Designing a minibinder for a Suppressor of fused-like protein

The target is a bacterial Suppressor of fused-like domain-containing protein: MDLDTYKKIFSEEDAVGWDVIDEVVDALYPNQEPTHYAPDFPASLGGDSYLDGISVYQSDKQEPHFHFVTYGFSNLYYDEKSAGGDYSGFGFELTFRLKKTGDKNVTWAINFLQNIAKYVFTSGNYFEPYHVFPANSPIRLDYNTELIAVAFVLDPELGEIETPHGTVQFLQAVGITSKEFQMLKKDFSIGKVEELMGHLRKDNPLLITDLDRK

The starting binder is: SLAAAAENLAKIAIKSGERIEESVRELLDKAAKSDSYGEQIAALTALKNAIKDPDLRRGFRDFTQMLKKLEKRPNVIRLKSDSDAVAKWLASQ

The predicted pose of the binder on its target:
């Protein structure tokens, strides 16, 4: 979209990128209002959070699970300099699918996604499909889990979208075990991570993270 | 809520050399006493319009747009910032 067309369609009152994310997730969950976690004060004005939100949906596809969608890695608001760009912000938002186990407390996952955001924004490093983020600890600290890292894939339902600011990939974080991480560490490659994700998809097509998986 | 941050937002305007009209101060005082998104948005909009620094204006504009999105959602949980971190950031600007 060229700048002249962008300025005709949008104004400073438009959350240009936010509305495209909403459109896509509303199409996926047309009869559900998510719980949206938002900072009281944004990082751009001195707050603690680099994300303007994380929406939490409940899904029954495959099996009951929570589906988290971030708002803030991509460029959310009116920005003429971003009109017609190749990638909106970092070029992605994160998603996460967490198996329901009766524990309704998802705050640890919110904190985990915010920690990934802090890493991205403070380091400038970004992710692509089949990248790995080593948590260097269990992904949930108050729970006995073998999951100590995440790999990223395109979210199987949200994929990749085009916005007036450029492309946004929905990169799903997938919890991986210490054993799996050590196997990847022997010979790290995109192909090895892709092979692992393919293996996990056989019984888990949506790659839902299960904290009890060994 | 913005109620705890309203005085810090006024300090941002003063530090940048901007004048704060009495009407903006009244809106900030009202927002500080209220959990109303409408009152918070009105105060931030007035503050943004009083600021000349383009990066600060964008920051307040974006925050106002975030609040407008939150206002339309039935299920929002606000995550508290460290108030000392916010104050320290303001002092560094």
């Amino acid at each position: 979209m060229d700048l002249d067309t962008y300025k005709k369609i949008f104004s400073e009152e438009d959350a240009v990128g936010w509305d495209v994310i909403d459109e896509v997730v509303d199409a996926l969950y047309p009869n559900q209002e998510p719980t949206h976690y938002a900072p009281d004060f944004p990082a751009s004005l001195g707050g603690d959070s680099y994300l303007d939100g994380i929406s939490v949906y409940q899904s029954d596809k495959q099996e009951p699970h929570f589906h988290f969608v971030t708002y803030g890695f991509s460029n959310l608001y009116y920005d003429e300099k971003s009109a017609g760009g190749d990638y909106s912000g970092f070029g992605f938002e994160l998603t996460f699918r967490l198996k329901k186990t009766g524990d309704k407390n998802v705050t640890w996952a919110i904190n985990f996604l915010q920690n990934i955001a802090k890493y991205v924004f403070t380091s400038g490093n970004y992710f692509e499909p089949y990248h790995v983020f080593p948590a260097n600890s269990p992904i949930r600290l108050d729970y006995n889990t073998e999951l100590i890292a995440v790999a990223f894939v395109l979210d199987p339902e949200l994929g990749e979208i085009e916005t007036p600011h450029g492309t946004v990939q929905f990169l799903q974080a997938v919890g991986i075990t210490s054993k799996e991480f050590q196997m990847l560490k022997k010979d790290f490659s995109i192909g090895k991570v892709e092979e692992l994700m393919g293996h996990l998809r056989k019984d888990n097509p949506l790659l839902i993270t299960d904290l009890d998986r060994k | 809520s913005l109620a705890a941050a309203a005085e810090n937002l006024a300090k941002i305007a003063i530090k940048s050399g901007e004048r704060i009209e009495e009407s903006v101060r009244e809106l900030l005082d009202k927002a500080a006493k209220s959990d109303s998104y409408g009152e918070q948005i009105a105060a931030l909009t007035a503050l943004k319009n009083a600021i000349k620094d383009p990066d600060l204006r964008r920051g307040f504009r974006d925050f106002t747009q975030m609040l407008k999105k939150l206002e339309k959602r039935p299920n929002v949980i606000r995550l508290k910032s460290d108030s000392d971190a916010v104050a320290k950031w303001l002092a560094s600007q």

All structures here are computed rather than measured, so every binding effect is a prediction.

1. The first candidate puts glutamate in place of binder Arg61, methionine in place of Gln65 and isoleucine in place of Val86. On the target, the arginine touches Tyr78, the glutamine Glu13 and Tyr77, and the valine Phe41. In this variant, predicted binding is about as strong as in the parent sequence, the best design so far, which stays. Glu61 loses target Tyr78 and nears the like-charged Glu12, while Met65 trades a hydrogen bond for packing on target Ala15. A new salt bridge from binder Lys69 to target Asp22 may compensate.

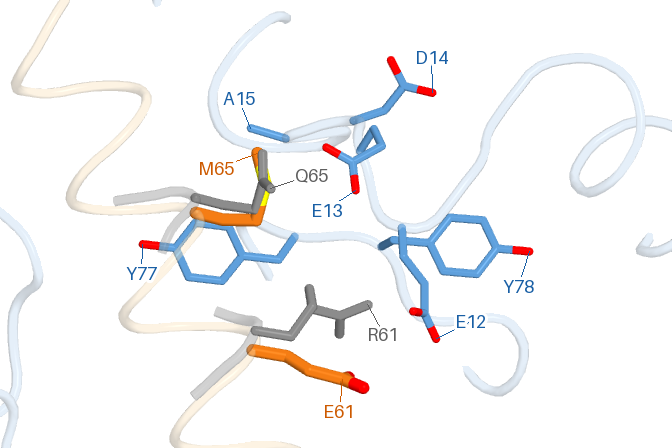
Methionine at 65 and glutamate at 61 near target Glu12, Glu13 and Tyr77, with old side chains gray, new ones orange and target residues blue. Throughout, dashed lines are the polar contacts of just the one model drawn; the text follows the consensus of the predictions, so the two can differ.

2. Valine replaces Leu2, proline Arg73 and tyrosine Leu79. On the target, the old residues respectively touch Phe41, pair with Asp22 beside His36, and lie along Tyr37 and Ala38. Applied to the parent sequence, these replacements are predicted to disfavor binding and are dropped. Tyr79 adds hydrogen bonds to target Ser49 and Gln114, but loses a backbone bond to Asp40. Val2 and Pro73 make no lasting contact, and the losses probably outweigh the gains.

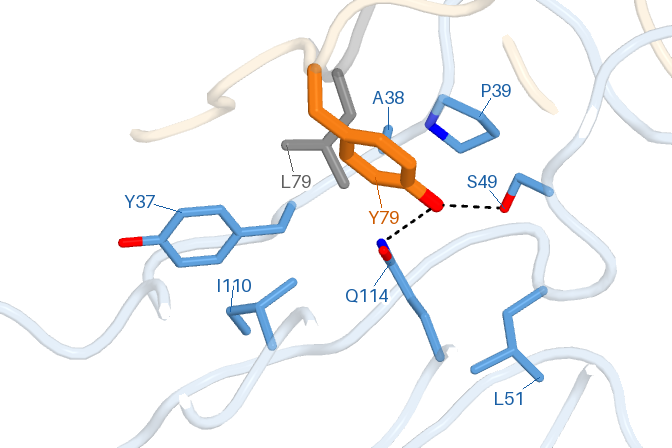
Tyrosine in place of Leu79, near target Tyr37, Ser49 and Gln114.

3. Tyrosine replaces Lys69, which forms a salt bridge with target Asp19. Serine replaces Val86 and glutamine Trp89, which cover target Phe41 and Leu45 respectively. With these replacements, modelled binding holds steady, and the parent sequence stays. Tyr69 hydrogen-bonds to target Ala15 and Asp19, while the other two positions disengage. The binder also shifts, making individual effects hard to separate.

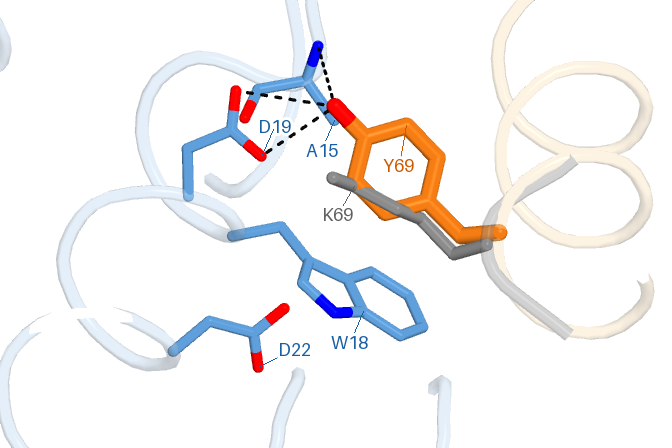
Tyrosine in place of Lys69, near target Ala15, Trp18 and Asp19.

4. Asparagine replaces Asp53, in a loop without steady target contact, and alanine replaces Gly59, which grazes target Ser44 and Leu45. Glutamate replaces Gln65, a hydrogen-bond partner of target Glu13. The set is predicted to be neutral for binding and is not kept. Ala59 rests against target Leu45, perhaps offsetting the loss of both that hydrogen bond and binder Lys68's salt bridge to the same glutamate.

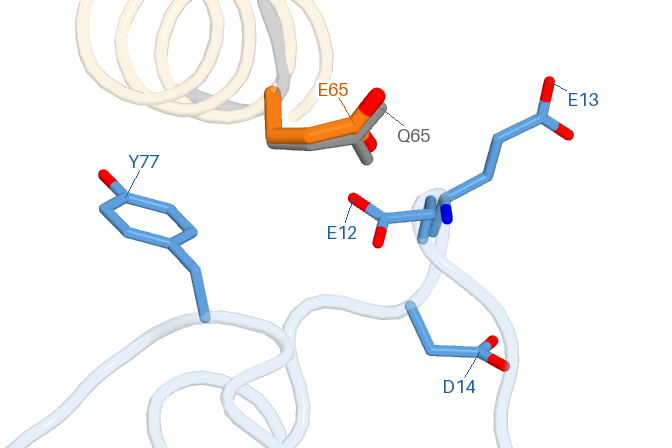
Glutamate in place of Gln65, near target Glu13 and Tyr77.

5. Phenylalanine replaces Gln65, glutamine Arg73 and lysine Trp89. The old residues' target partners include Glu13, Asp22 and Leu45, respectively. Predicted affinity is lower than the parent's, so the candidate is dropped. Phe65 lies against target Glu12, Glu13 and Tyr77, but Gln73 lacks the salt bridge and Lys89 only brushes target Gly46. Giving up both a charge pair and nonpolar cover is a plausible cause.

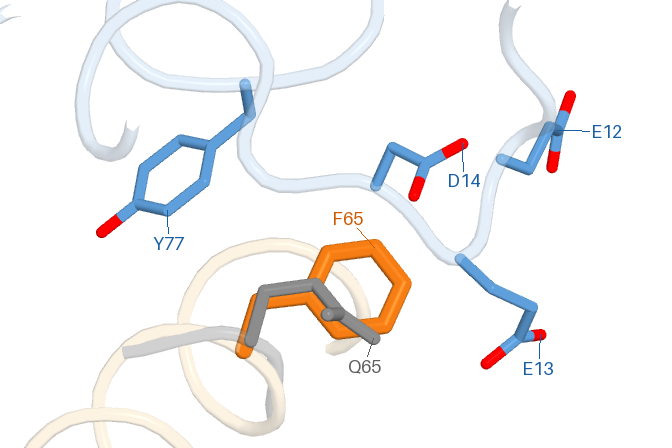
Phenylalanine in place of Gln65, near target Glu12, Glu13 and Tyr77.

6. Alanine replaces Gly59 and leucine Phe60, both in the fourth helix beside target Leu45. Proline replaces loop residue Lys80, which skims target Asp40 and Asp48. In this variant, predicted binding is stronger, and it becomes the parent sequence. Ala59 meets target Ser44 and Leu45, Leu60 keeps the Leu45 contact, and binder Val86 gains a backbone hydrogen bond to target Gly46. The added methyl group may fill a gap while proline stiffens the loop, but no replacement is tested alone.

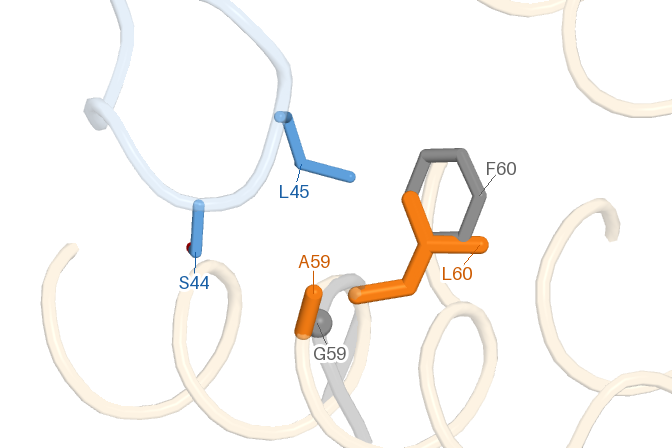
Alanine at 59 and leucine at 60, near target Ser44 and Leu45.

7. Isoleucine replaces Phe63, which nestles among target Phe41, Pro42 and Leu45. Glutamine replaces Val76, which grazes target His36, and lysine replaces Leu79, which lies on target Tyr37 and Ala38. Together they are predicted to disfavor binding and are discarded. The binder shifts, Ile63 retains only target Leu45, and Lys79 gives up the leucine's packing for target Gln114. These nonpolar surfaces probably suit the original side chains better.

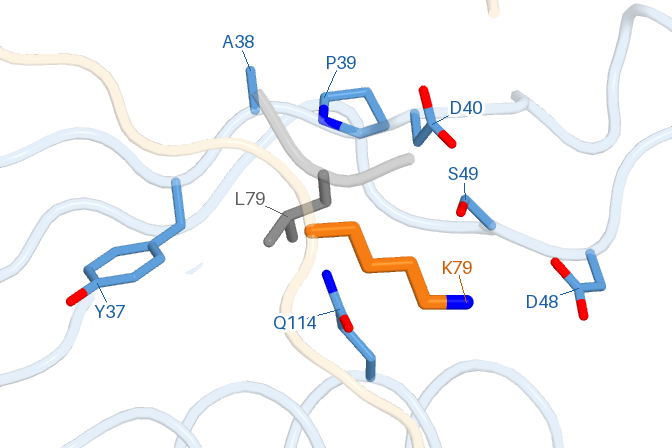
Lysine in place of Leu79, near target Tyr37, Ala38 and Gln114.

8. Phenylalanine replaces Arg61 and methionine Arg73, which form salt bridges with target Glu12 and Asp22 respectively. Lysine replaces Asp82, which sits beside target Asp48. With these replacements, computed binding holds steady, and the parent stays. Both bridges disappear, but binder Lys69 picks up target Asp22, and Lys82 keeps a backbone hydrogen bond without the like-charge pairing. These effects may cancel.

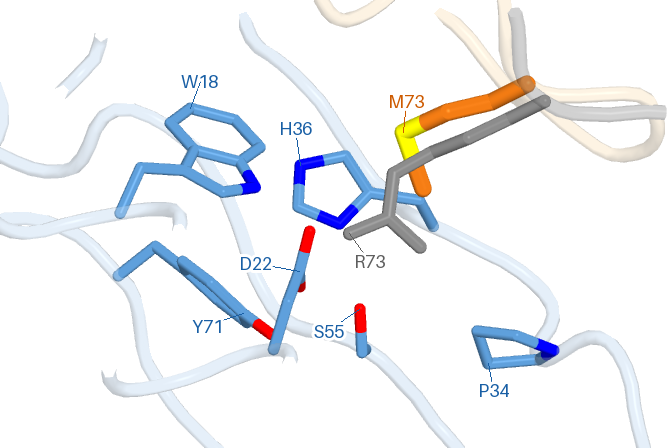
Methionine in place of Arg73, near target Asp22 and His36.

9. Asparagine replaces the noncontacting Asp53, and alanine replaces Gln65, which touches target Glu13 and Tyr77. Phenylalanine replaces strand residue Arg78, which bonds to target Pro39 and Asp40. The set is predicted to benefit binding and is carried forward. Ala65 retains target Tyr77, Phe78 lies over target Ala38 and Asp40, and binder Met66 and Leu70 gain contact with target Tyr77 and Trp18 respectively. Better packing may outweigh the lost polar bonds, which must compete with water.

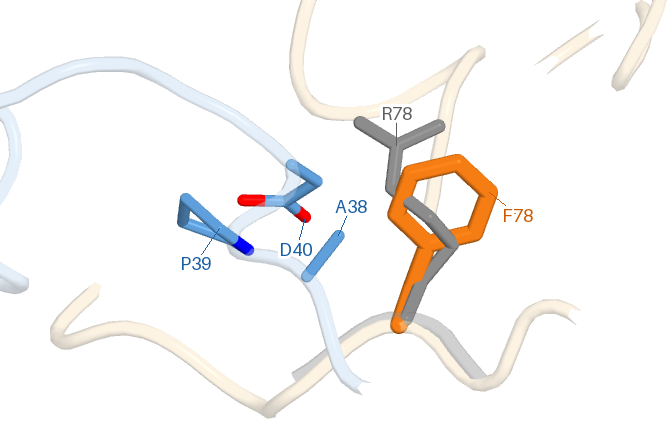
Phenylalanine in place of Arg78, near target Ala38, Pro39 and Asp40.

10. Leucine replaces Ala5 and glutamate Asn8, both in the first helix against target Phe41. Tyrosine replaces Lys69, which now bridges target Asp19 and Asp22. Predicted affinity is far lower than the parent's, and the candidate is dropped. Tyr69 touches target Trp18 and Asp22 but forms neither salt bridge. Leu5 stays on target Phe41, while binder Glu8, Leu9 and Phe63 lose it. Since Tyr69 appeared in a neutral candidate earlier, this disturbed packing probably contributes.

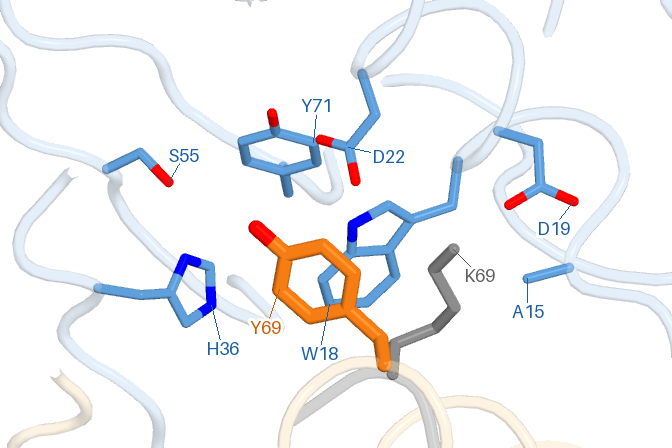
Tyrosine in place of Lys69, near target Trp18, Asp19 and Asp22.

11. Alanine replaces Lys11 and aspartate Glu39, neither in steady contact with the target. Serine replaces Ala85, which touches target Asp48. In this variant, modelled binding is about as strong as in the parent, which is retained. Ser85 adds a hydrogen bond to the backbone of target Gly46, perhaps only repaying the cost of removing water from its hydroxyl.

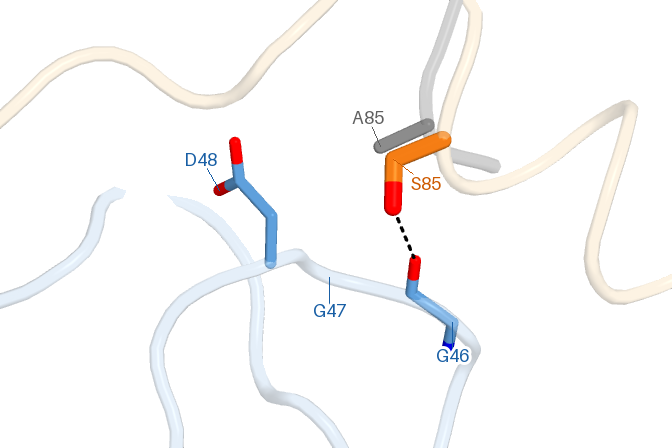
Serine in place of Ala85, near target Gly46 and Asp48.

12. Three starting residues return: glutamine in place of Ala65, arginine in place of Phe78 and lysine in place of Pro80. The alanine touches target Tyr77, the phenylalanine target Ala38 and Asp40, and the proline nothing consistently. The reversal is predicted to disfavor binding and is not kept. Hydrogen bonds to target Glu13, Pro39 and Asp40 return, but the ring's packing goes, and binder Met66 leaves target Tyr77. Packing again seems worth more here than polar bonds.

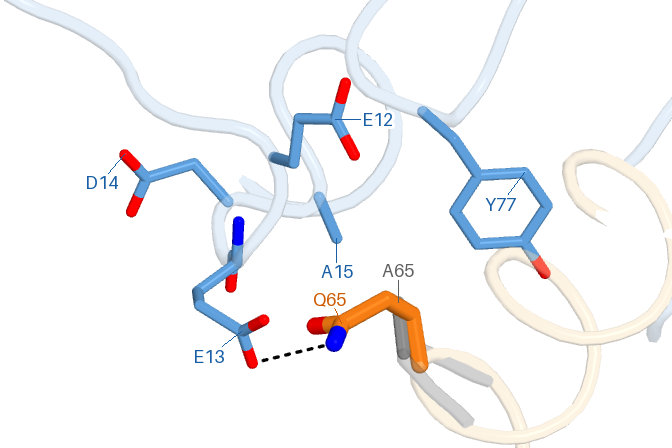
Glutamine in place of Ala65, near target Glu13 and Tyr77.

13. Aspartate replaces Glu39 and glutamine Glu71, both without lasting target contacts. Isoleucine replaces Val86, which touches target Phe41 and Gly46. With these replacements, predicted binding holds steady, and the parent stays. Ile86 loses the glycine contact but keeps target Phe41, suggesting that either branched side chain can cover the ring.

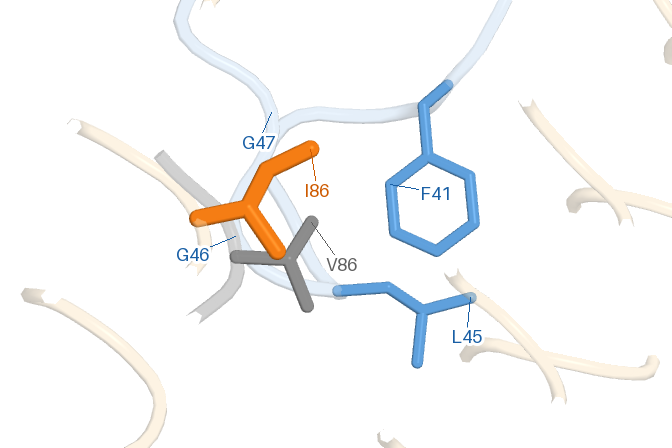
Isoleucine in place of Val86, near target Phe41 and Gly46.

14. Glutamate replaces the noncontacting Ala42. Serine replaces both Met66, which touches target Trp18, Asp52 and Tyr77, and Ala85, beside target Asp48. The set is predicted to be neutral for binding and is left behind. Ser66 still reaches both aromatic residues, and Ser85 bonds to the backbone of target Gly46. Methionine's length may therefore be dispensable.

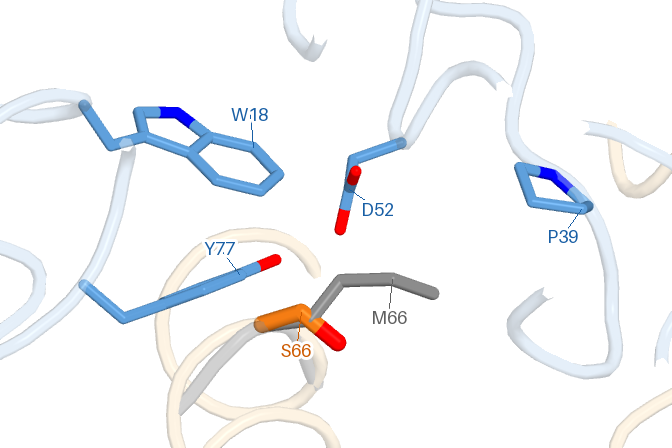
Serine in place of Met66, near target Trp18, Asp52 and Tyr77.

15. Glutamate replaces Ala5, which rests on target Phe41, and asparagine replaces Arg61, which contacts target Glu12 and Tyr78. Serine replaces Val76, which brushes target His36 and Ala38. Predicted affinity is far lower, and the parent stays. Glu5 brings its negative charge against target Asp40, Asn61 loses target Tyr78, and binder Arg73 loses target His36, Ser55 and Tyr71. Repulsion probably compounds these losses.

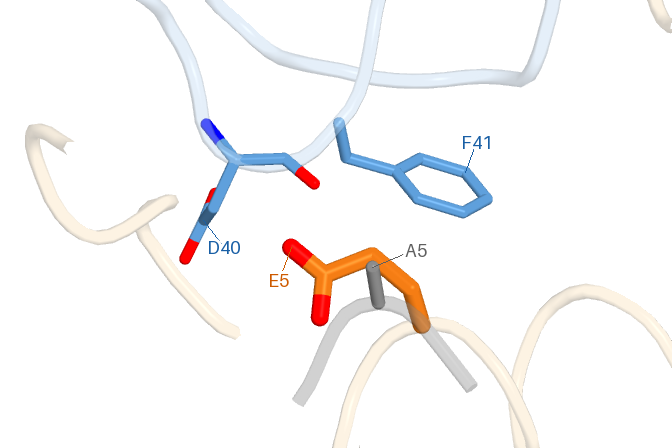
Glutamate in place of Ala5, near target Asp40 and Phe41.

The best design overall is candidate 9, carrying Asn53, Ala59, Leu60, Ala65, Phe78 and Pro80: SLAAAAENLAKIAIKSGERIEESVRELLDKAAKSDSYGEQIAALTALKNAIKNPDLRRALRDFTAMLKKLEKRPNVIFLPSDSDAVAKWLASQ

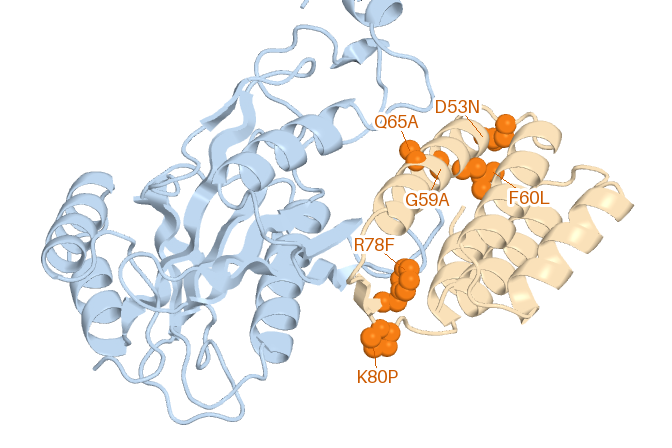
The final complex, with the target pale blue, the binder pale orange and side chains that differ from the start as orange spheres.

The predictions favor nonpolar cover for the target loop from Phe41 to Leu45, supplied by an aromatic ring at binder position 63, alanines at 5 and 59, leucine at 60, and valine or isoleucine at 86. They also favor backbone pairing of binder positions 75, 77 and 79 with target His36 and Ala38, supported by hydrophobic side chains at 77 to 79 and followed by proline. Alanine suffices at binder position 65 beside target Tyr77, while binder Lys69 and Arg73 complement target Asp19 and Asp22, although each is lost in one neutral candidate.

Because replacements come in groups, the cautions are inferences. The predictions argue against removing binder Phe63 or putting a charge at 79, and most strongly against acidic residues at binder positions 5 and 8, which face target Phe41 next to the acidic Asp40.